An isoleucine near the N terminus is the most distinctive residue of this site, meeting one binder loop with its side chain and another with its backbone. The target is a RelE/StbE family mRNA interferase toxin from a type II toxin-antitoxin system, and the binder is a nanobody. All structures and binding changes here are computed, not measured.

Target sequence: MYKLAIKEKLDKKFKKLQKKDKEMLRLIERKVRDILEDPYRFKPLRKPLQNKRRVHIGGSFVLIYEVNEEEKIVTLFDFDHHDNVYKIIPPIF

Starting binder, numbered sequentially rather than by an antibody scheme: EVQLQASGGGLVQAGGSLRLSCAASGSSIGFMEIAWYRQSPGKERELVAKSSFYETNYADSVKGRFTISNDAAKNTVDLQMNSLKPEDTAVYYCNARKETKPAPPKGQKEVWGQGTQVTVSS

The predicted pose of the binder on its target:
């Protein structure tokens, strides 16, 4: 139902994971399937970033995404250790 | 850098079957839209089947006869072609696209494999 888009920055990280940690990439792919089935099942980020959502990958990592309901597009923004999440997604505006 | 290699073409009688395979190297195709196209001499290249995370689409002329499937672990996308007809004769190409934001410059996020000839005799 929803289409998938990927931020260029994240695409570069996925290319590295394909070489260094295929199992992590496979976990990410499974979670992306869950997101596309119900993009609202995972929690939004705290204000002022509440237009983005997060899902945990493994014990220590998070995948950040955004939903455009008008166009039915899920955009994957970034993937990093949970301690870094707000350092890598600066406030917009 | 992604490279695609299509294989599995050949000569087959009408009503027969073939399985095409598109193997990727250099990067994962797990987040890509993968498609099979075909082109007959003197005609424009046309979409046959498309597979992505969110949907699978077929050209009307092949619905019910062709099945696209992917194997992320093997990094391959296959096209099972059943009930082949002479009009299915063409060179078949696989293609990979990625939707990035910002959108990629034209020609940078799309990759084509070499074609594989499918010939269906009556």
């Amino acid at each position: 139902m929803y289409k998938l888009a990927i931020k260029e920055k994240l695409d570069k990280k996925f290319k590295k994971l394909q070489k260094k940690d295929k199992e992590m990439l496979r976990l990410i792919e499974r979670k992306v399937r869950d997101i596309l089935e119900d993009p609202y099942r995972f929690k939004p980020l705290r204000k002022p970033l509440q237009n983005k959502r997060r899902v945990h990958i493994g014990g220590s990592f998070v995948l950040i995404y955004e939903v455009n309901e008008e166009e039915k597009i899920v955009t994957l923004f970034d993937f990093d250790h949970h301690d870094n999440v707000y350092k890598i997604i600066p406030p917009i505006f | 850098e992604v490279q695609l290699q299509a294989s599995g073409g050949g000569l087959v009688q009408a009503g027969g079957s073939l399985r095409l395979s598109c193997a990727a190297s250099g990067s994962s195709i797990g987040f890509m839209e993968i498609a099979w196209y075909r082109q007959s001499p003197g005609k424009e290249r046309e979409l046959v089947a498309k597979s992505s995370f969110y949907e699978t689409n077929y050209a009307d002329s092949v619905k019910g006869r062709f099945t696209i499937s992917n194997d992320a672990a093997k990094n391959t996308v296959d096209l099972q072609m059943n009930s082949l007809k002479p009009e299915d004769t063409a060179v078949y190409y696989c293609n990979a696209r990625k939707e990035t934001k910002p959108a990629p410059p034209k020609g940078q996020k799309e990759v084509w494999g070499q074609g594989t000839q499918v010939t269906v005799s009556s």

That isoleucine is target Ile6. The binder's CDR3 runs along its strand, CDR1 reaches between the strand and the neighboring helices, and CDR2 lies near target Leu4 and Arg33. Each trial modifies the template, meaning the best design so far, and only improvements carry forward.

## Trial 1: Position 101

The change p.Lys101Glu reverses the charge of a CDR3 residue that touches target Ala5 and forms backbone hydrogen bonds with Ile6 and Glu8. When it is modeled, the complex is essentially unaffected, so the template stays. Glutamate keeps those bonds and forms a salt bridge with target Lys7, perhaps offset by losing the Ala5 contact.

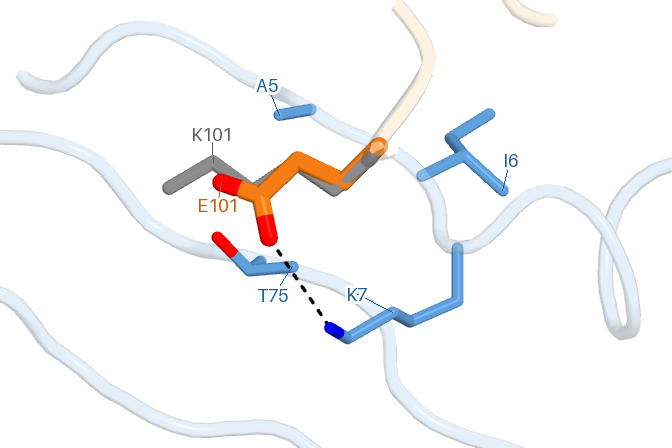
The change p.Lys101Glu, with the old side chain gray, the new one orange, and target Ala5, Ile6, Lys7 and Thr75 blue. Here and below, any dashes link polar atoms that lie close in one sampled model; the description keeps to bonds found in a majority of the models.

## Trial 2: Position 31

In CDR1, p.Phe31Tyr adds a hydroxyl to a ring nestled among target Ile6, Phe14, Leu25, Ile28, Glu29, Val32 and Leu76. Introducing it is predicted to lower binding. No reliable pose emerges, but burying a polar group in this oily pocket is plausibly costly.

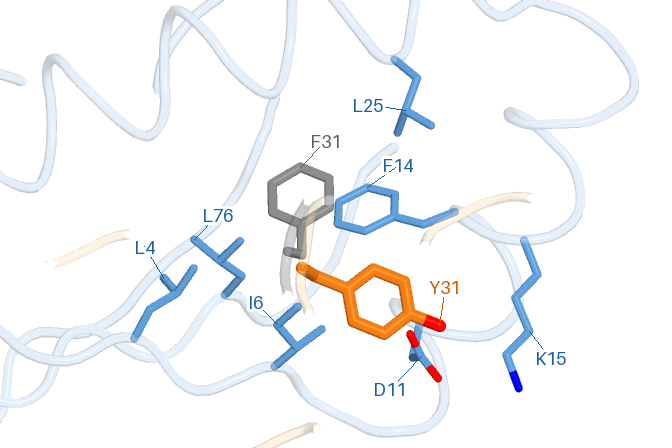
The change p.Phe31Tyr, overlaid on the template's pose, near target Ile6, Phe14 and Leu25.

## Trial 3: Positions 98 to 100

The set p.Lys98Ile + p.Glu99Tyr + p.Thr100Glu alters CDR3. Binder Lys98 forms a salt bridge with target Asp11, Glu99 touches target Ala5 and pairs with the Ile6 backbone, and Thr100 grazes target Ile6 and Asp11. The computed binding call is a loss. The pose is uncertain, though removing the salt bridge while adding an acid near Asp11 may contribute.

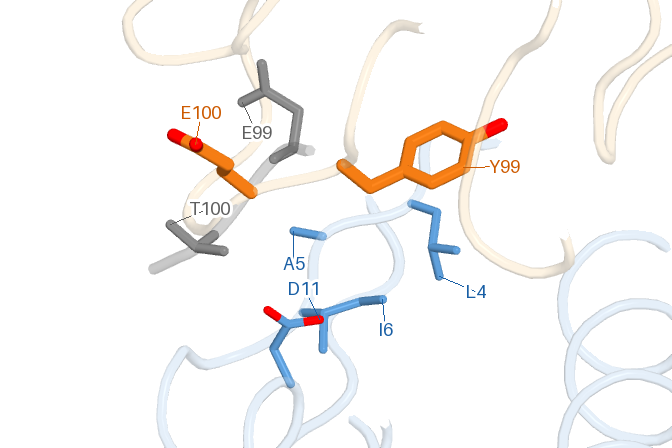
The changes p.Glu99Tyr + p.Thr100Glu beside target Leu4, Ala5, Ile6 and Asp11.

## Trial 4: Position 53

In CDR2, p.Phe53Val replaces a ring resting against target Leu4, Glu29, Val32, Arg33 and Leu36. When it is modeled, the complex is destabilized. The new contacts are unclear, but valine is probably too short to span this patch.

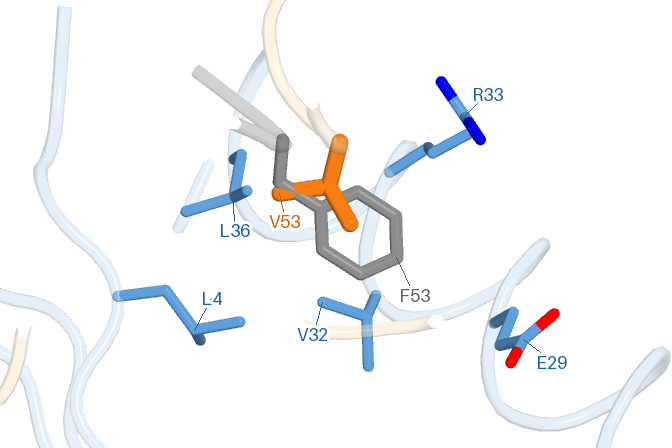
The change p.Phe53Val among target Leu4, Val32, Arg33 and Leu36.

## Trial 5: Positions 99 to 101

The set p.Glu99Val + p.Thr100Lys + p.Lys101Gln replaces the CDR3 stretch that touches target Ala5 and bonds to the backbone of Ile6 and Glu8. Introducing it is expected to weaken binding. Without a dependable pose, no single change can be blamed.

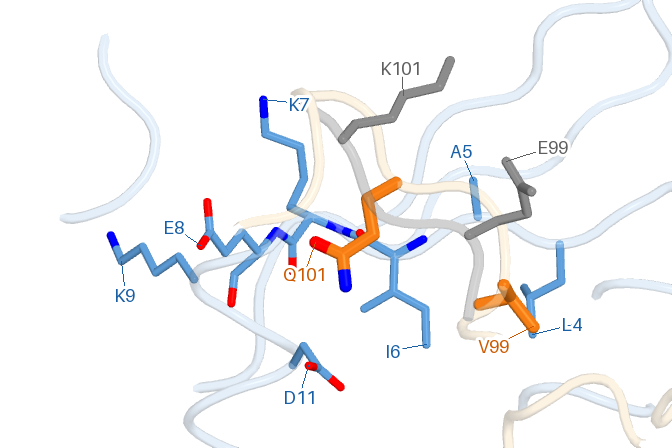
The changes p.Glu99Val + p.Lys101Gln, overlaid on the template's pose, along target Ala5, Ile6, Lys7 and Glu8.

## Trial 6: Positions 28, 30 and 101

The set p.Ser28Gly + p.Gly30His + p.Lys101Pro alters two CDR1 residues that skim target Glu29, plus the CDR3 lysine bonded to target Ile6 and Glu8. The predicted binding call is a loss. The geometry is unresolved, though proline's lack of an amide hydrogen could disturb the backbone pairing.

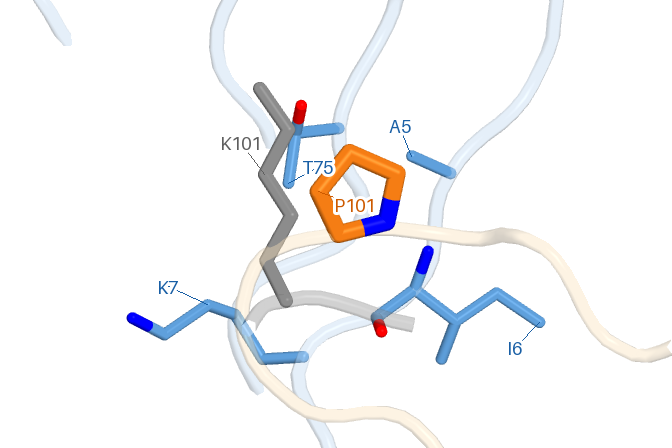
The change p.Lys101Pro, overlaid on the template's pose, near target Ala5, Ile6 and Lys7.

## Trial 7: Position 28

In CDR1, p.Ser28Arg replaces a serine that brushes target Gln18, Leu25 and Glu29. Once modeled, the complex is less stable. Arginine cannot be placed reliably, but its bulk may outweigh any attraction to Glu29.

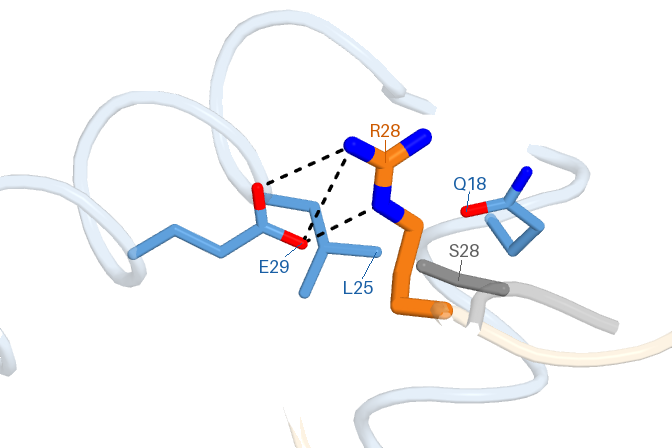
The change p.Ser28Arg beside target Gln18, Leu25 and Glu29.

## Trial 8: Positions 31, 54 and 101

The set p.Phe31Tyr + p.Tyr54Phe + p.Lys101Gln alters the binder's pocket-filling ring, its CDR2 tyrosine on target Tyr2, Lys3 and Leu4, and its lysine on target Ala5. Introducing it is predicted to reduce binding. No trustworthy pose results. The tyrosine at 31, already unfavorable alone, could suffice to explain the loss.

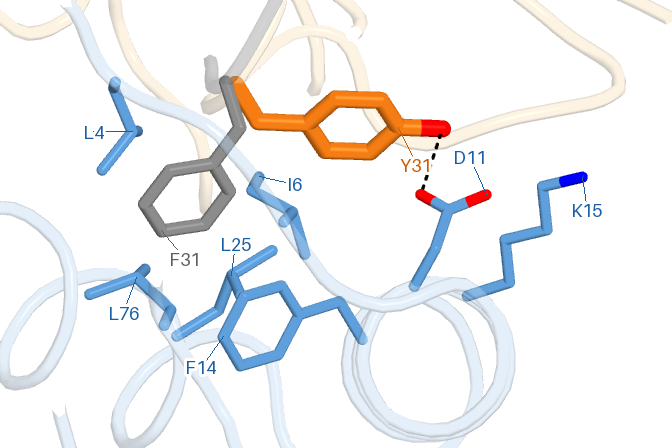
The change p.Phe31Tyr among target Ile6, Phe14, Leu25 and Leu76.

## Trial 9: Position 99

The change p.Glu99Tyr replaces the CDR3 glutamate that touches target Ala5 and pairs with the Ile6 backbone. The computed binding call is a gain, and this design becomes the template.

Tyrosine keeps the backbone bond and lies against target Leu4 and Ile6, hydrophobic residues that likely suit a ring better than a carboxylate. Binder Asn75 also reaches target Gln18, while binder Phe31, Tyr54 and Lys98 lose packing against target Val32, Tyr2 and Asp11, respectively. The same tyrosine appears in trial 3, so accompanying changes can mask a useful one.

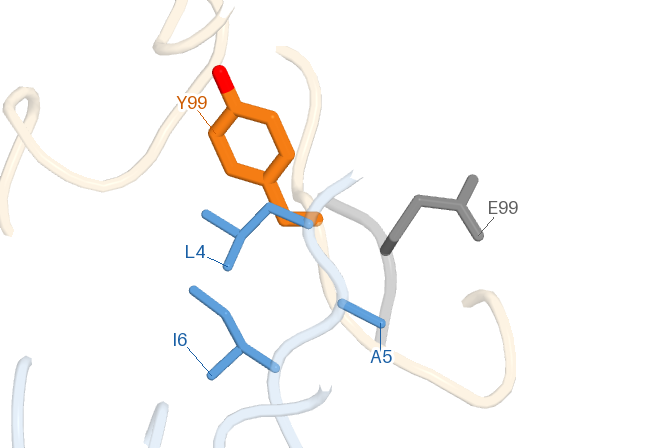
The change p.Glu99Tyr beside target Leu4, Ala5 and Ile6.

## Trial 10: Positions 30, 101 and 102

The set p.Gly30Leu + p.Lys101Glu + p.Pro102Arg spans CDR1 and CDR3. Binder Gly30 skims target Glu29, Lys101 touches target Ala5 and bonds to the Ile6 backbone, and Pro102 has no lasting contact. When the set is modeled, the complex is strongly stabilized, and all three changes enter the template.

Leu30 covers target Leu25, Arg26 and Glu29. Glu101 keeps the Ala5 contact and trades the backbone bond for a salt bridge with target Lys7, while Arg102 finds no steady partner. Since p.Lys101Glu alone is neutral in the starting design, leucine's added packing is the likeliest cause, although no trial isolates it.

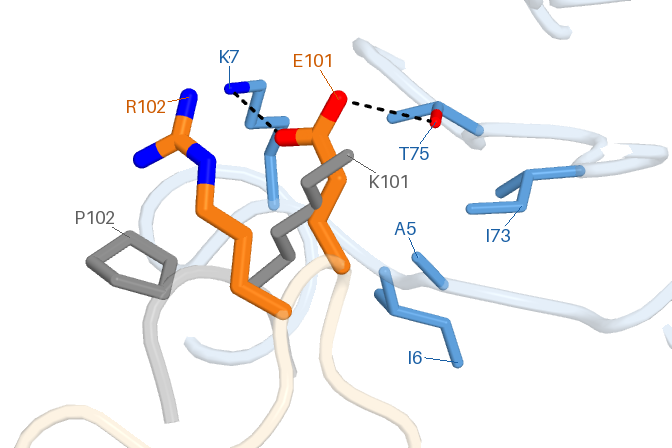
The changes p.Lys101Glu + p.Pro102Arg near target Ala5, Lys7, Ile73 and Thr75.

## Trial 11: Position 106

In CDR3, p.Lys106Ile replaces a lysine with no persistent target contact. Introducing it is expected to leave binding about the same, so it is not kept. Isoleucine is equally unengaged, which probably explains the result.

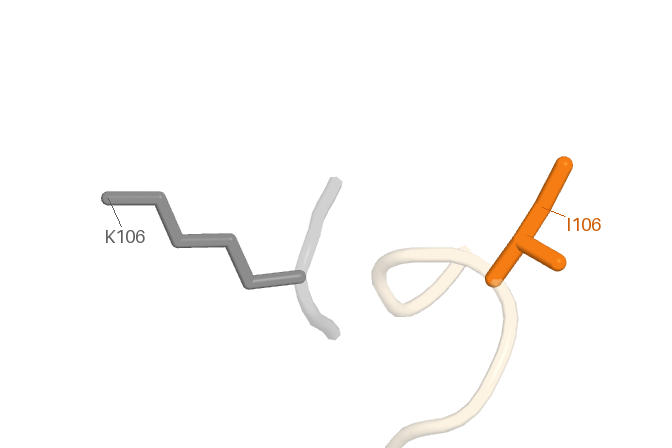
The change p.Lys106Ile, with the template overlaid on the new pose and no target residue close enough to draw.

## Trial 12: Position 100

The change p.Thr100Ile replaces a CDR3 threonine that now lightly touches target Leu4 and Ala5. The predicted binding call is a large loss. Isoleucine sits against target Asp11, binder Glu101 gains a backbone bond to target Ile6, and binder Ser27 loses target Lys15. Shielding a carboxylate with hydrocarbon may be costly, but the contacts hardly explain so large a drop.

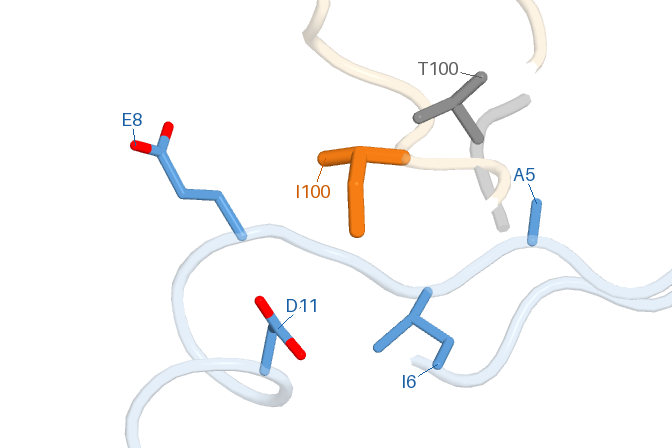
The change p.Thr100Ile near target Ala5, Ile6, Glu8 and Asp11.

## Trial 13: Positions 28, 52 and 53

The set p.Ser28Tyr + p.Ser52Arg + p.Phe53Leu spans CDR1 and CDR2. Binder Ser28 now hydrogen bonds to target Gln18, Ser52 grazes target Arg33, and Phe53 covers the patch around target Val32. When the set is modeled, the complex is greatly destabilized. The pose is unreliable, but a lost hydrogen bond, repulsion from Arg33 and the missing ring could all contribute.

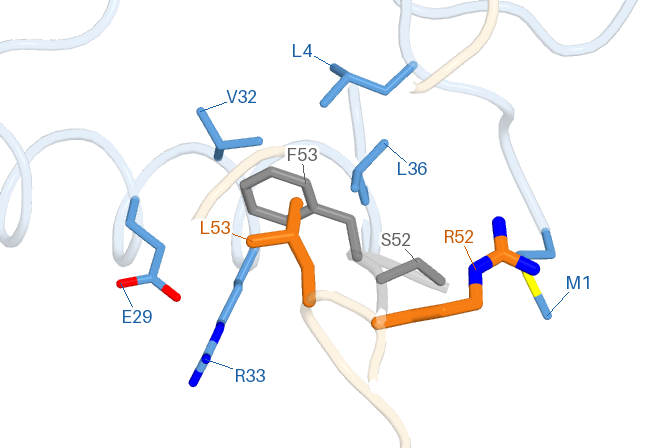
The changes p.Ser52Arg + p.Phe53Leu near target Leu4, Glu29, Val32 and Arg33.

## Trial 14: Position 53

Here p.Phe53Leu alone replaces the CDR2 ring on target Leu4, Glu29, Val32, Arg33 and Leu36. Introducing it is predicted to lower binding. Leucine retains Glu29 and Arg33, adding a backbone hydrogen bond to the latter, but loses the hydrophobic partners. Binder Phe31 and Tyr54 pick up target Val32 and Leu36, while binder Tyr99 loses its bond to target Ile6. As with valine, a smaller aliphatic side chain seems unable to match the ring's coverage.

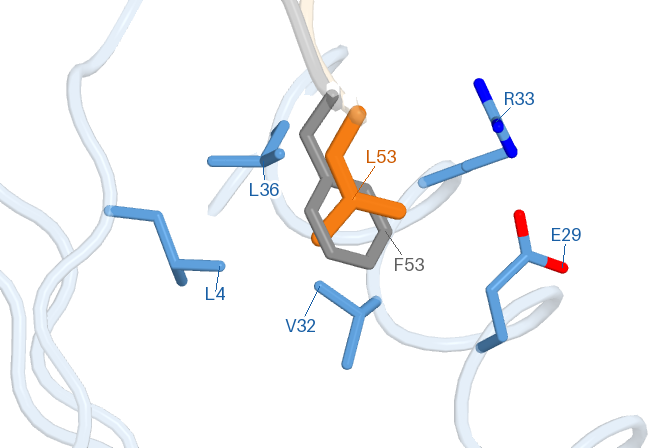
The change p.Phe53Leu among target Leu4, Glu29, Val32, Arg33 and Leu36.

## Trial 15: Position 97

The change p.Arg97Gln neutralizes a CDR3 residue with no stable target partner. The computed binding call is no appreciable change, and the template stays. Glutamine also makes no steady contact, suggesting this charge matters little at the interface.

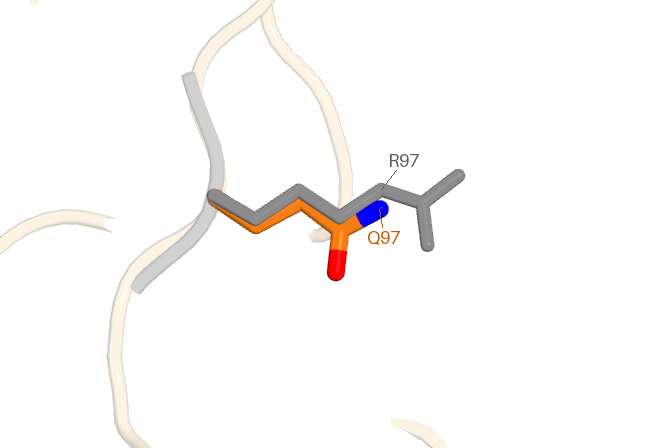
The change p.Arg97Gln, with no target residue near enough to show.

## Trial 16: Asparagine at 54

In CDR2, p.Tyr54Asn replaces a tyrosine that rests on target Lys3 and Leu4 and hydrogen bonds to the Leu4 backbone. Once modeled, the complex is far less stable. Asparagine only brushes target Arg33 and Leu36, apparently lacking the reach to engage the strand.

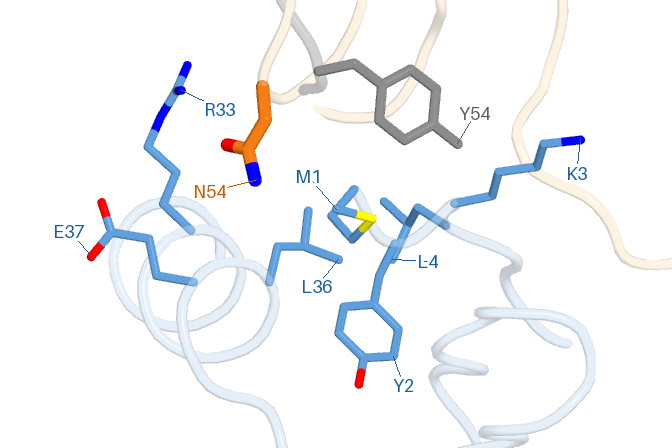
The change p.Tyr54Asn near target Lys3, Leu4, Arg33 and Leu36.

## Trial 17: Glycine at 54

The change p.Tyr54Gly removes the same side chain from target Lys3 and Leu4. Introducing it is expected to lower binding sharply. Glycine scarcely meets target Glu29 and Arg33. The binder also loses the Tyr99 bond to target Ile6 and its packing on target Ala5 and Lys15, suggesting that Tyr54 helps seat the other loops.

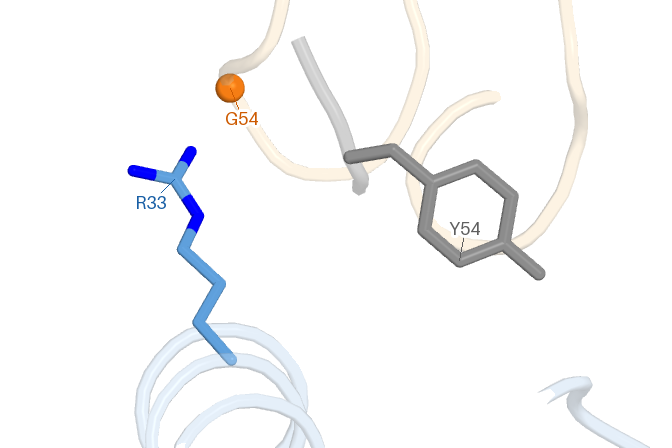
The change p.Tyr54Gly near target Arg33, with the template overlaid on the new pose.

## Trial 18: Positions 28, 53 and 98

The set p.Ser28Val + p.Phe53Leu + p.Lys98Arg alters the binder's partners for target Gln18, the Val32 patch and Asp11. The predicted binding call is a loss. Val28 leaves Gln18 for target Phe14 and Lys15, Leu53 holds only target Leu4 and Arg33, and Arg98 preserves the salt bridge. The leucine, unfavorable alone, probably contributes.

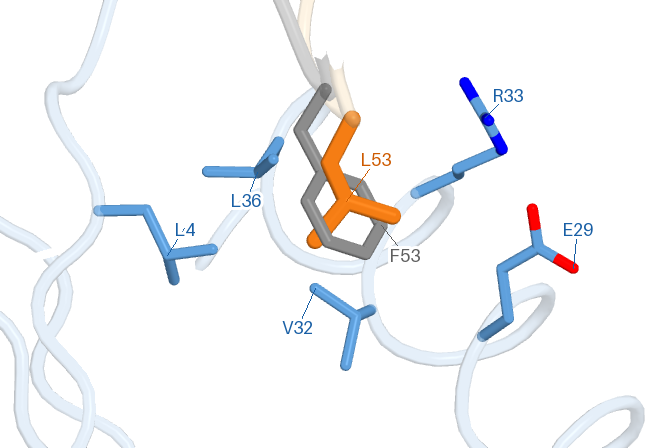
The change p.Phe53Leu beside target Leu4, Val32, Arg33 and Leu36.

## What the target wants

The best design comes from trial 10. It carries p.Gly30Leu + p.Glu99Tyr + p.Lys101Glu + p.Pro102Arg and is predicted to bind far better than the start, with moderate confidence in the modeled interface.

Final binder: EVQLQASGGGLVQAGGSLRLSCAASGSSILFMEIAWYRQSPGKERELVAKSSFYETNYADSVKGRFTISNDAAKNTVDLQMNSLKPEDTAVYYCNARKYTERAPPKGQKEVWGQGTQVTVSS

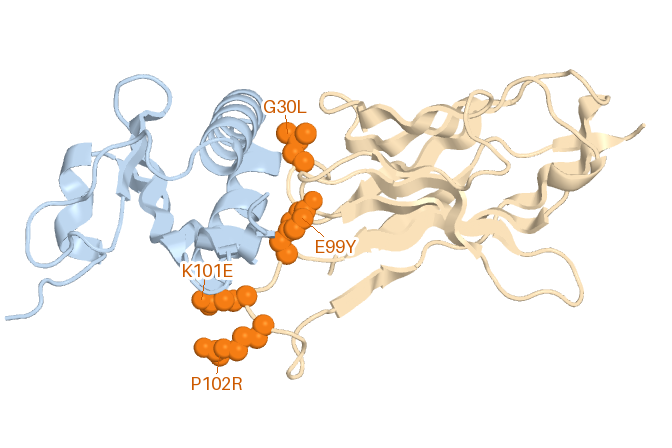
The final complex, with the target pale blue, the binder pale orange, and side chains that differ from the start as orange spheres.

The predictions favor aromatic binder side chains on the target's hydrophobic surface. Phe31 fills the pocket by target Ile6 and Phe14, Phe53 spans target Leu4 and the adjacent helix, and Tyr54 and Tyr99 combine packing with hydrogen bonds to the target strand. Leucine at binder position 30 also appears favored, though it is tested only in combination.

Around this core, the favored binder has small polar residues at 28 and 100, a positive charge at 98 facing target Asp11, and glutamate at 101 facing target Lys7, whose own benefit is unproven. Binder positions 97 and 106 tolerate the changes tried. The predictions argue against a hydroxyl on Phe31, smaller side chains at 53 or 54, arginine at 28 and isoleucine at 100.